Researcher: The target is a bacterial YdhG-like domain-containing protein.

Target sequence: MATAKKAPVTSPTGASVEDFLAAVPDARRQADARTLCALMTEVTGEQPVMWGPSIVGFGSYHYRYASGHEGDAPRAAFSPRKPHLVVYLVGDFETRHATAVAKLGPHTAGKGCLYLKRLDGIDIGVLRELIERTYRVAKGIDKANSD

Starting minibinder sequence: SEEEEIKEILESDLVEKFLEYLKKKAKEMENPFIEKALDYFIKQLKKGKKIDEKDLIEAMANVLGMSKKSFKKMFLEELREFLKKQ

In silico complex, binder last:
């Protein structure tokens, strides 16, 4: 039986970002996802890359456990999900950027994740700033991995 | 110190239950990068291996994109929340 191999959600793939975005069934979420993709491309200077089946990532950083186990993660990323857009922000952004997050507009948050139902009502300037900061933090993490 | 407190929980009978709690939270937050890191450590425990606190701190700080200092503080805050729910 020929089944498509599912890439690990934490690894880059060769899949088309455009094909993925075009397949987002909700038109408003698709439009917001395309806007977010363009914003992250501009802010990071990176081309979007699929990470697993549903994460659009920008740049990468390498990590290594002391045990020798290694992996990669995107420096910035998002995923259009059924109830919301998930924006992956590295760093302790809720604490380090609390003033900016308070001005962002409608959202919820978890550890390393920002959840947006729509970009309508979001302060794009604040969102841009958060993406830029997380990208710089992730770059610094590559260097700190040599601790 | 925070690192000594983390070592204490990693040597405790509660460690696997706590890491499973964190993994469930990571899954609910739709963060597969955190899930993958926690799975590695849970797998080590299921093999009867001890988790080195330095290894966990480095791995999780990297995956969360935060300093080791910030991670240690957050980890202990999560532990306190976990213990209140027991």

All structures and outcomes here are predictions, and none rests on measurement.

The first trial is E30D. What happens?

Modeller: Predicted binding is about the same. In a binder loop, the shorter Asp30 keeps the salt bridge to target Arg81 and a backbone hydrogen bond to target Tyr88, but loses packing against Arg81 and the hydrogen bond to target His84. The starting design remains the template, the best so far.

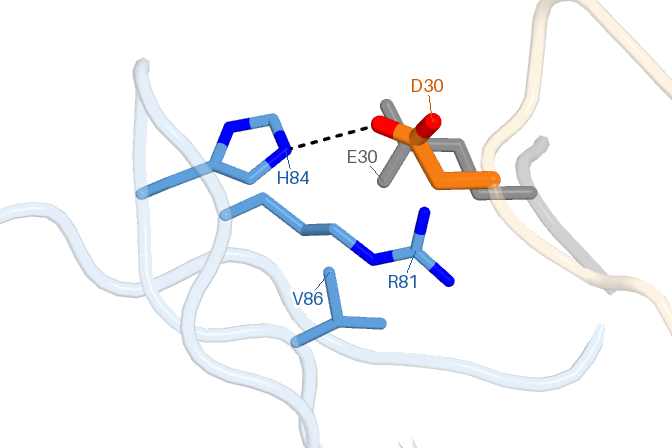
E30D beside target Arg81, His84 and Val86, with the old side chain gray, the new one orange and target residues blue. Only one of the repeated predictions is pictured each time, with dashes for its possible hydrogen bonds; the discussion ignores those that don't recur across predictions.

Researcher: What about F33Q+V63W?

Modeller: The modelled interface deteriorates. Binder Phe33, in helix 3, rests against target Thr10, Ile55 and Pro74, while Val63, in helix 4, only grazes target Tyr61. The variant cannot be placed reliably; either glutamine's polarity or tryptophan's bulk could be responsible.

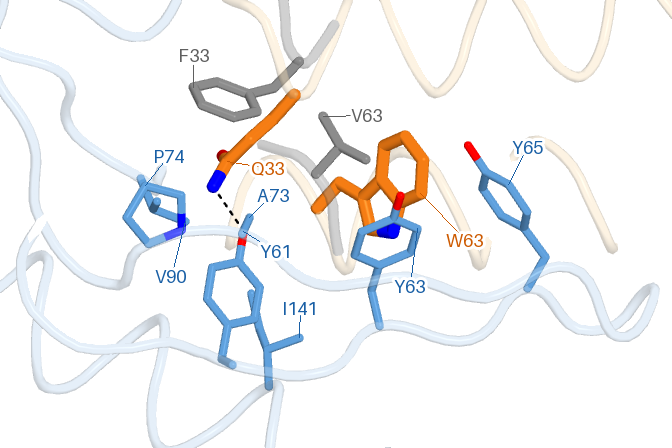
F33Q+V63W with target Tyr61, Tyr63 and Pro74.

Researcher: And P32H+V63L?

Modeller: This pair is predicted to weaken binding, leaving no dependable pose. Binder Pro32 starts helix 3 against target Val9, Ile55 and Tyr88. A larger, polar histidine may suit that hydrophobic patch poorly, though its effect cannot be separated from V63L.

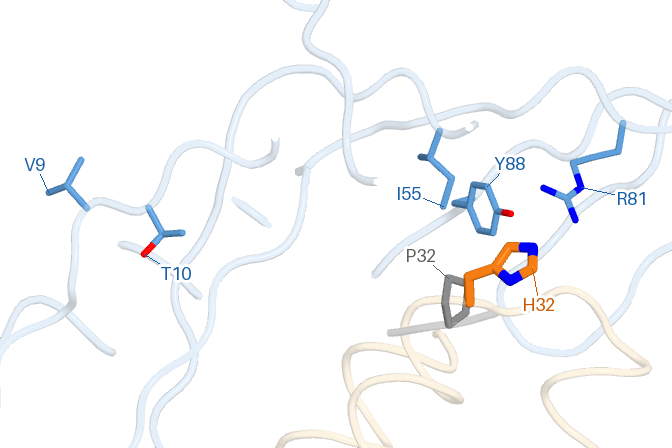
P32H near target Val9, Ile55 and Tyr88.

Researcher: How does F33M+K68R fare?

Modeller: Predicted binding weakens, and the placement becomes uncertain. Binder Lys68, in helix 5, has no consistent target contact, so suspicion falls on replacing the flat Phe33 ring with flexible methionine, but neither mutation is isolated.

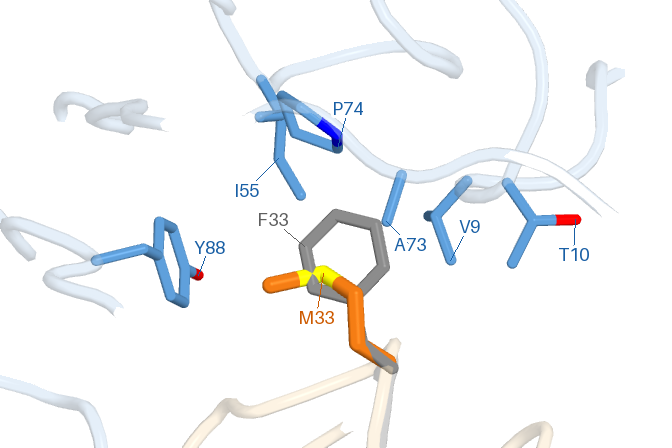
F33M with target Thr10, Ile55 and Pro74.

Researcher: What does D55Y+M66Y do?

Modeller: The modelled interface holds level, so the template stays. In binder helix 4, Tyr55 still touches target Ala66 but loses aspartate's hydrogen bonds to the target backbone at Ala66 and Ser67. Binder Tyr66, in a loop, lies against target Gly91 and Asp92, as methionine does.

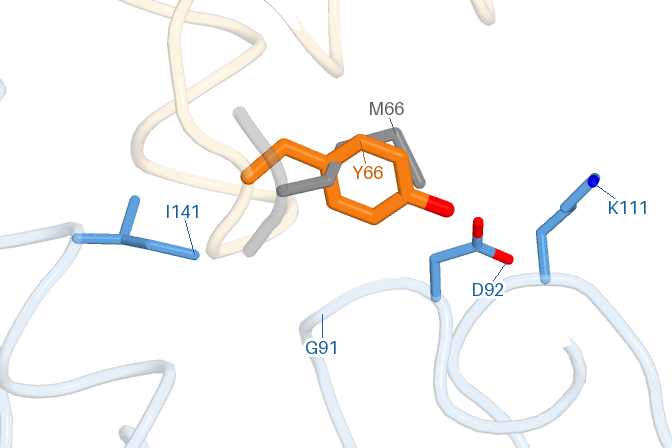
M66Y beside target Gly91 and Asp92.

Researcher: And N31A?

Modeller: It is predicted to weaken binding, with no trustworthy pose. Binder Asn31, in the loop before helix 3, hydrogen-bonds to the backbone of target Lys111 and touches target Cys113. Alanine lacks the side-chain amide, which probably helps anchor this loop.

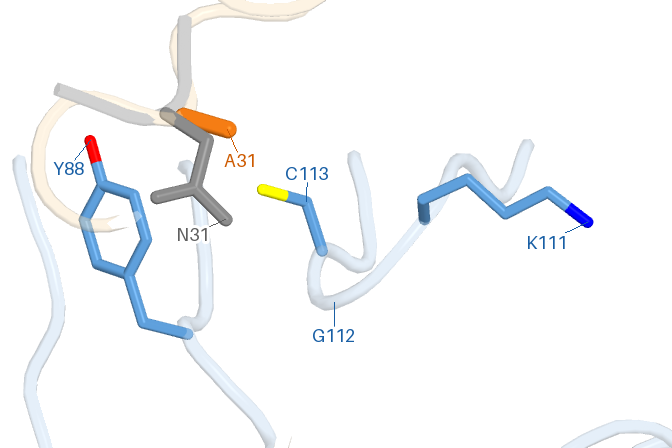
N31A near target Lys111 and Cys113.

Researcher: What comes of M29K+E30P?

Modeller: The modelled interface deteriorates, and its geometry is unclear. Binder Met29, ending helix 2, lies against target Gly110 and Lys111, and the backbone at binder positions 29 and 30 bonds to target Tyr115 and Tyr88. Proline might distort that stretch, or lysine might repel target Lys111.

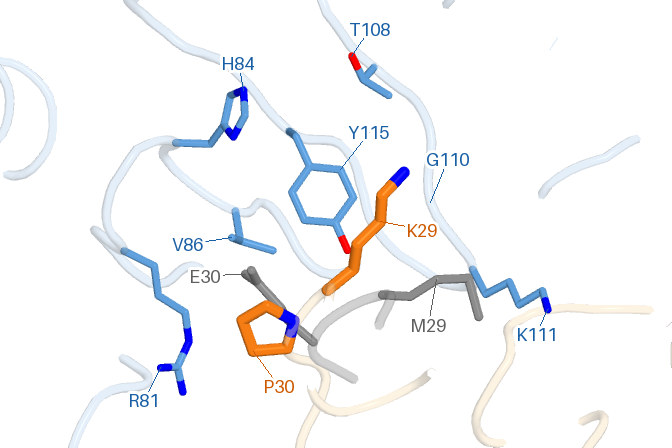
M29K+E30P with target Arg81, Lys111 and Tyr115.

Researcher: What about L64K?

Modeller: Predicted binding barely moves, and the mutation is not kept. This helix 4 residue bonds to target Gly91 backbone to backbone, which lysine also manages, plausibly explaining the tolerance.

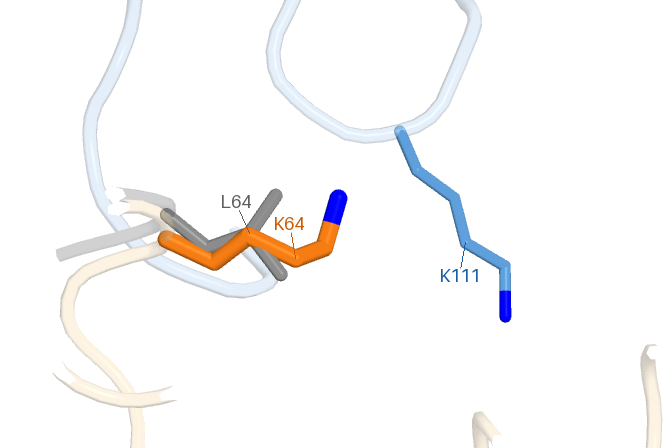
L64K with target Lys111.

Researcher: And K36I?

Modeller: Binding is predicted to weaken. Binder Lys36, in helix 3, touches and hydrogen-bonds to target Thr10. Isoleucine's side chain cannot make that bond, a possible cause, although the variant's pose is too uncertain to tell.

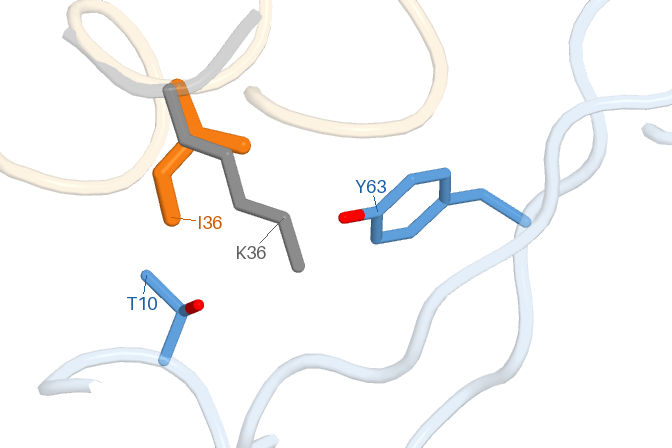
K36I laid onto the earlier design's pose, with target Thr10 and Tyr63.

Researcher: How about N31W+L64D?

Modeller: The modelled interface deteriorates and has no settled arrangement. Like alanine, tryptophan removes the binder amide that reaches the backbone of target Lys111, but the new charge at binder position 64 may also matter.

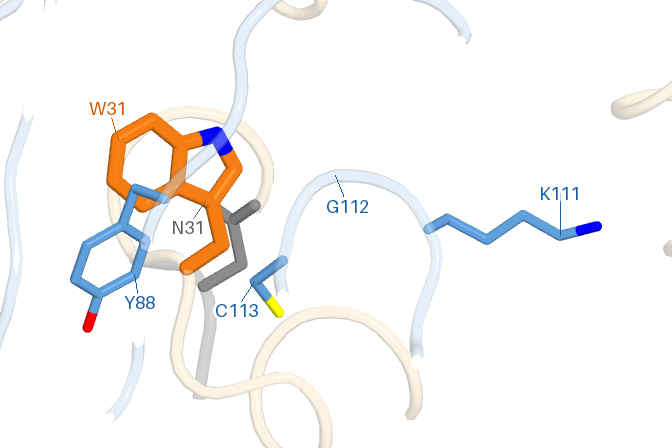
N31W near target Tyr88, Lys111 and Cys113.

Researcher: What does Y40F do?

Modeller: The modelled interface improves greatly, and this becomes the template. In binder helix 3, Tyr40 contacts target Tyr65 and His69 and hydrogen-bonds to target Ser67; Phe40 simply packs against Ser67 and His69. Elsewhere, binder Asn31 and Leu64 gain packing against target Tyr88 and Gly91 respectively, while binder Glu30 loses its salt bridge. Perhaps the hydroxyl's bond does not repay the cost of taking it out of water.

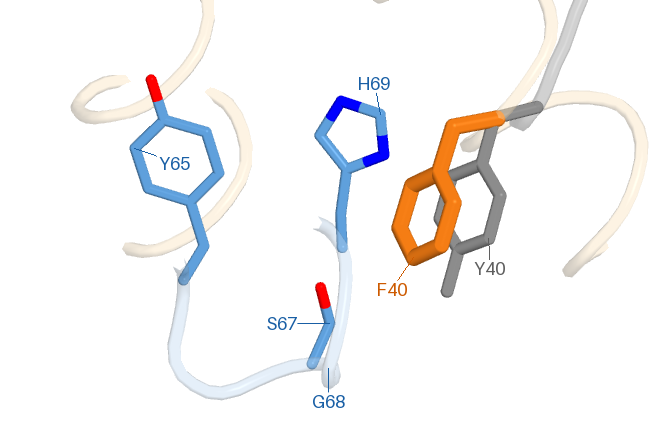
Y40F with target Tyr65, Ser67 and His69.

Researcher: And E30I+K36H?

Modeller: Predicted binding weakens sharply. Binder Ile30 still touches target Arg81 but loses the hydrogen bond to target His84, and binder His36 touches target Thr10 without lysine's hydrogen bond. Both bonds also disappear with E30D, at no clear cost, so their loss is an incomplete explanation.

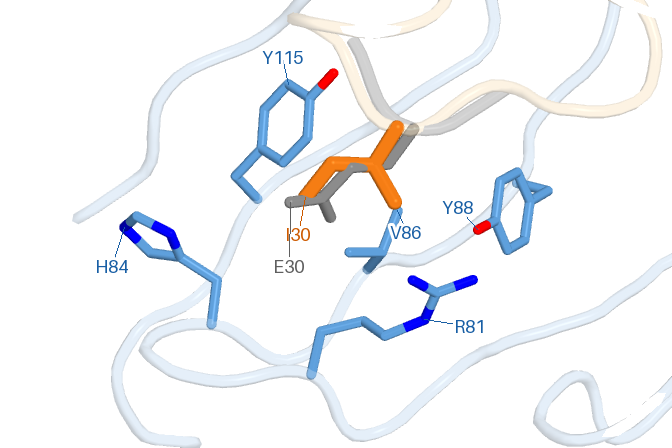
E30I beside target Arg81, His84 and Tyr88.

Researcher: What happens with F33Y+E58K?

Modeller: The modelled interface deteriorates severely, with no credible placement. Binder Glu58, in helix 4, only brushes target Tyr65. A hydroxyl added at binder position 33, near hydrophobic target Ile55 and Pro74, seems the likelier problem.

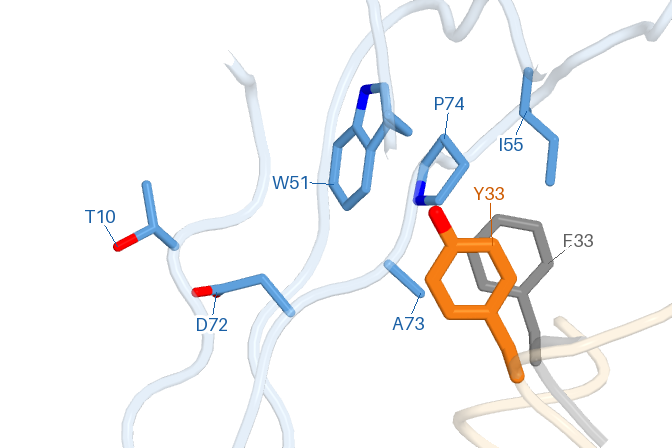
F33Y with target Trp51, Ile55 and Pro74.

Researcher: And M29E+N62I?

Modeller: Together they are predicted to strengthen binding, and both enter the template. Binder Glu29 trades methionine's packing for a hydrogen bond to the backbone of target Lys111. In helix 4, binder Ile62 keeps asparagine's contact with target Ile141 and adds target Tyr63. An acid near a lysine and a hydrophobic group beside a ring both seem suitable, so either could contribute.

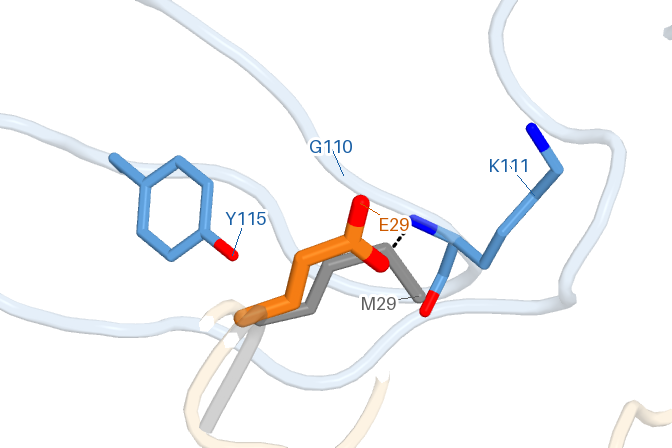
M29E near target Gly110, Lys111 and Tyr115.

Researcher: What about E58K+A59V?

Modeller: The modelled interface improves, and both are carried forward. Where binder Glu58 hardly reaches the target, Lys58 hydrogen-bonds to the backbone of target Arg64. Binder Val59 keeps alanine's contact with target Tyr65 and extends to target Tyr63, apparently seating helix 4 more snugly. This also points to F33Y as the trouble in F33Y+E58K.

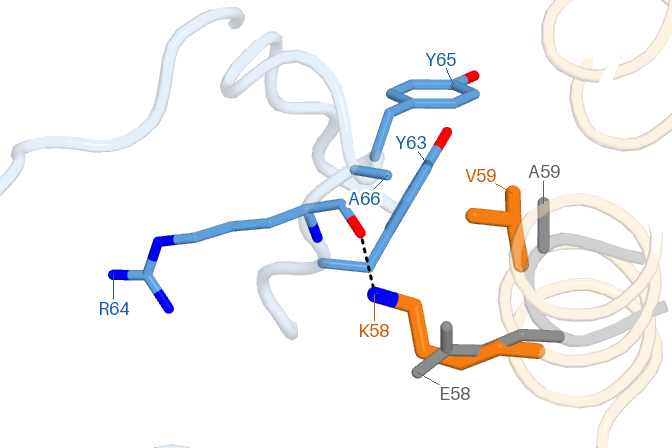
E58K+A59V with target Tyr63, Arg64 and Tyr65.

Researcher: How does F33Y+F40Y fare?

Modeller: Binding is predicted to weaken greatly. Binder Tyr33 keeps target Ile55 and Pro74 but exchanges target Tyr88 for Thr10 and Ala73. Binder Tyr40 regains its bond to target Ser67. Given Y40F, that restored hydroxyl probably costs something, and the one at position 33 may too.

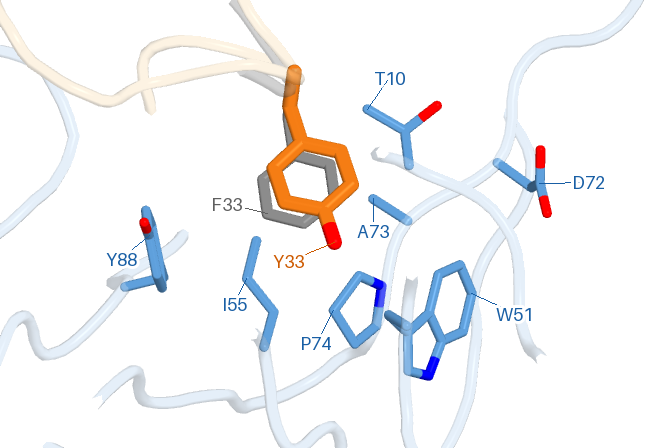
F33Y among target Ile55, Ala73, Pro74 and Tyr88.

Researcher: And D55V?

Modeller: The modelled interface deteriorates markedly. Binder Asp55 sits against target Tyr65 and Ala66 and bonds to the latter's backbone, whereas valine makes no lasting contact. Binder Phe41 also loses target Tyr65, and binder Lys58 its bond to target Arg64, suggesting that aspartate steadies its neighbours.

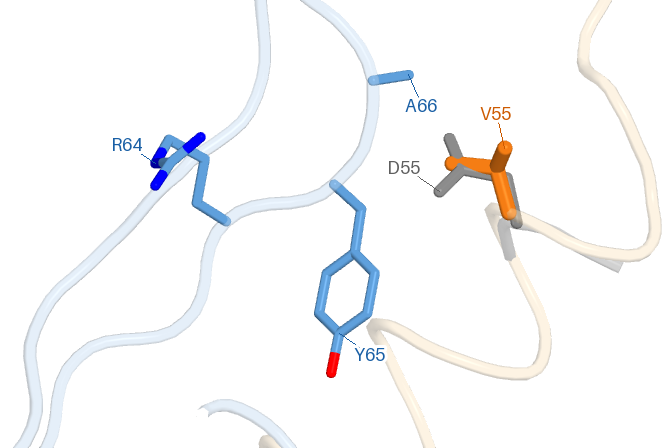
D55V beside target Arg64, Tyr65 and Ala66.

Researcher: What does E29R do?

Modeller: Predicted binding is essentially unchanged, so the template keeps Glu29. Arginine packs against target Lys111 instead of bonding to its backbone, while the binder's backbone bond to target Tyr115 survives. Negative charge therefore seems dispensable here.

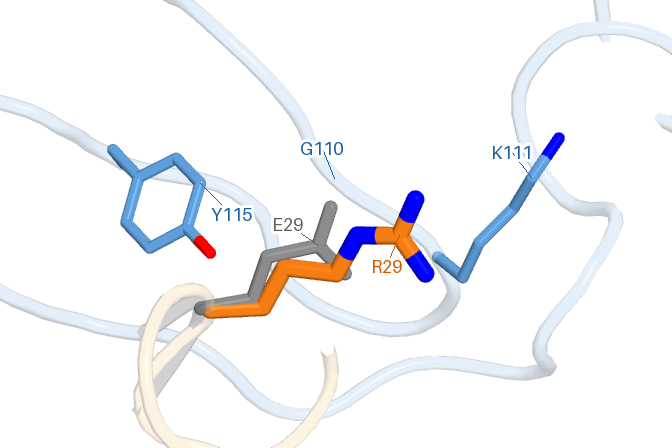
E29R with target Gly110, Lys111 and Tyr115.

Researcher: And D55R?

Modeller: It is predicted to weaken binding substantially. Binder Arg55 touches target Ala66 without the hydrogen bond, and binder Phe41 and Lys58 lose the same contacts as with valine. Since D55Y+M66Y is tolerated in the starting design, reliance on aspartate may depend on the replacement or its surroundings.

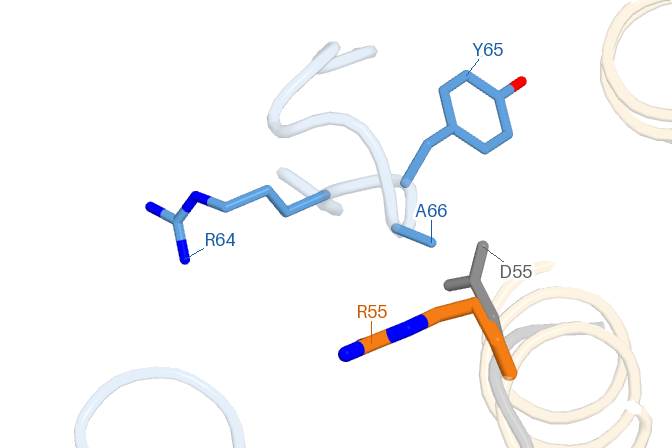
D55R near target Arg64, Tyr65 and Ala66.

Researcher: Which design is best overall?

Modeller: The one carrying M29E+Y40F+E58K+A59V+N62I, whose modelled interface is confident and greatly improved over the start.

Final sequence: SEEEEIKEILESDLVEKFLEYLKKKAKEEENPFIEKALDFFIKQLKKGKKIDEKDLIKVMAIVLGMSKKSFKKMFLEELREFLKKQ

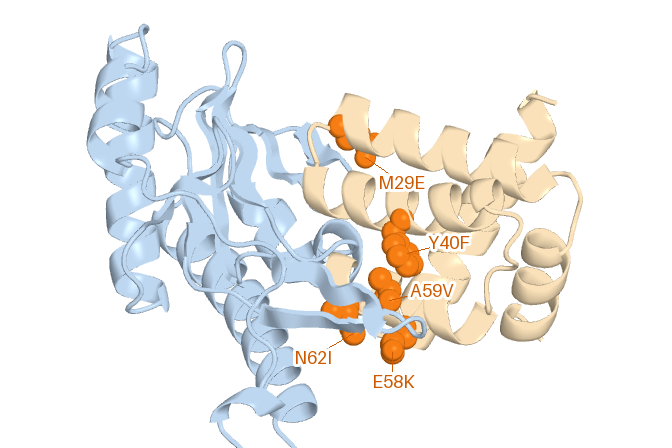
The whole final complex, target pale blue and binder pale orange, with side chains that differ from the start as orange spheres.

Researcher: What does this target want from a binder?

Modeller: The predictions favor phenylalanine at binder position 33, against target Ile55, Pro74 and Tyr88, and at 40, against target Tyr65 and His69. They also favor hydrophobic Val59 and Ile62 on the binder, covering target Tyr61, Tyr63, Tyr65 and Ile141, though each arrives in a paired mutation.

Around that packing, they favor hydrogen-bonding side chains: binder Asn31, Asp55 and possibly Lys58 reaching the target backbone at Lys111, Ala66 and Arg64, and binder Lys36 reaching target Thr10. Binder Pro32 and an acid at 30 look worth keeping, while positions 29 and 64, which bond through their backbones, allow some variety.

The predictions argue against tyrosine at binder position 40, alanine at 31, isoleucine at 36, valine or arginine at 55 and, on paired evidence only, replacing Phe33.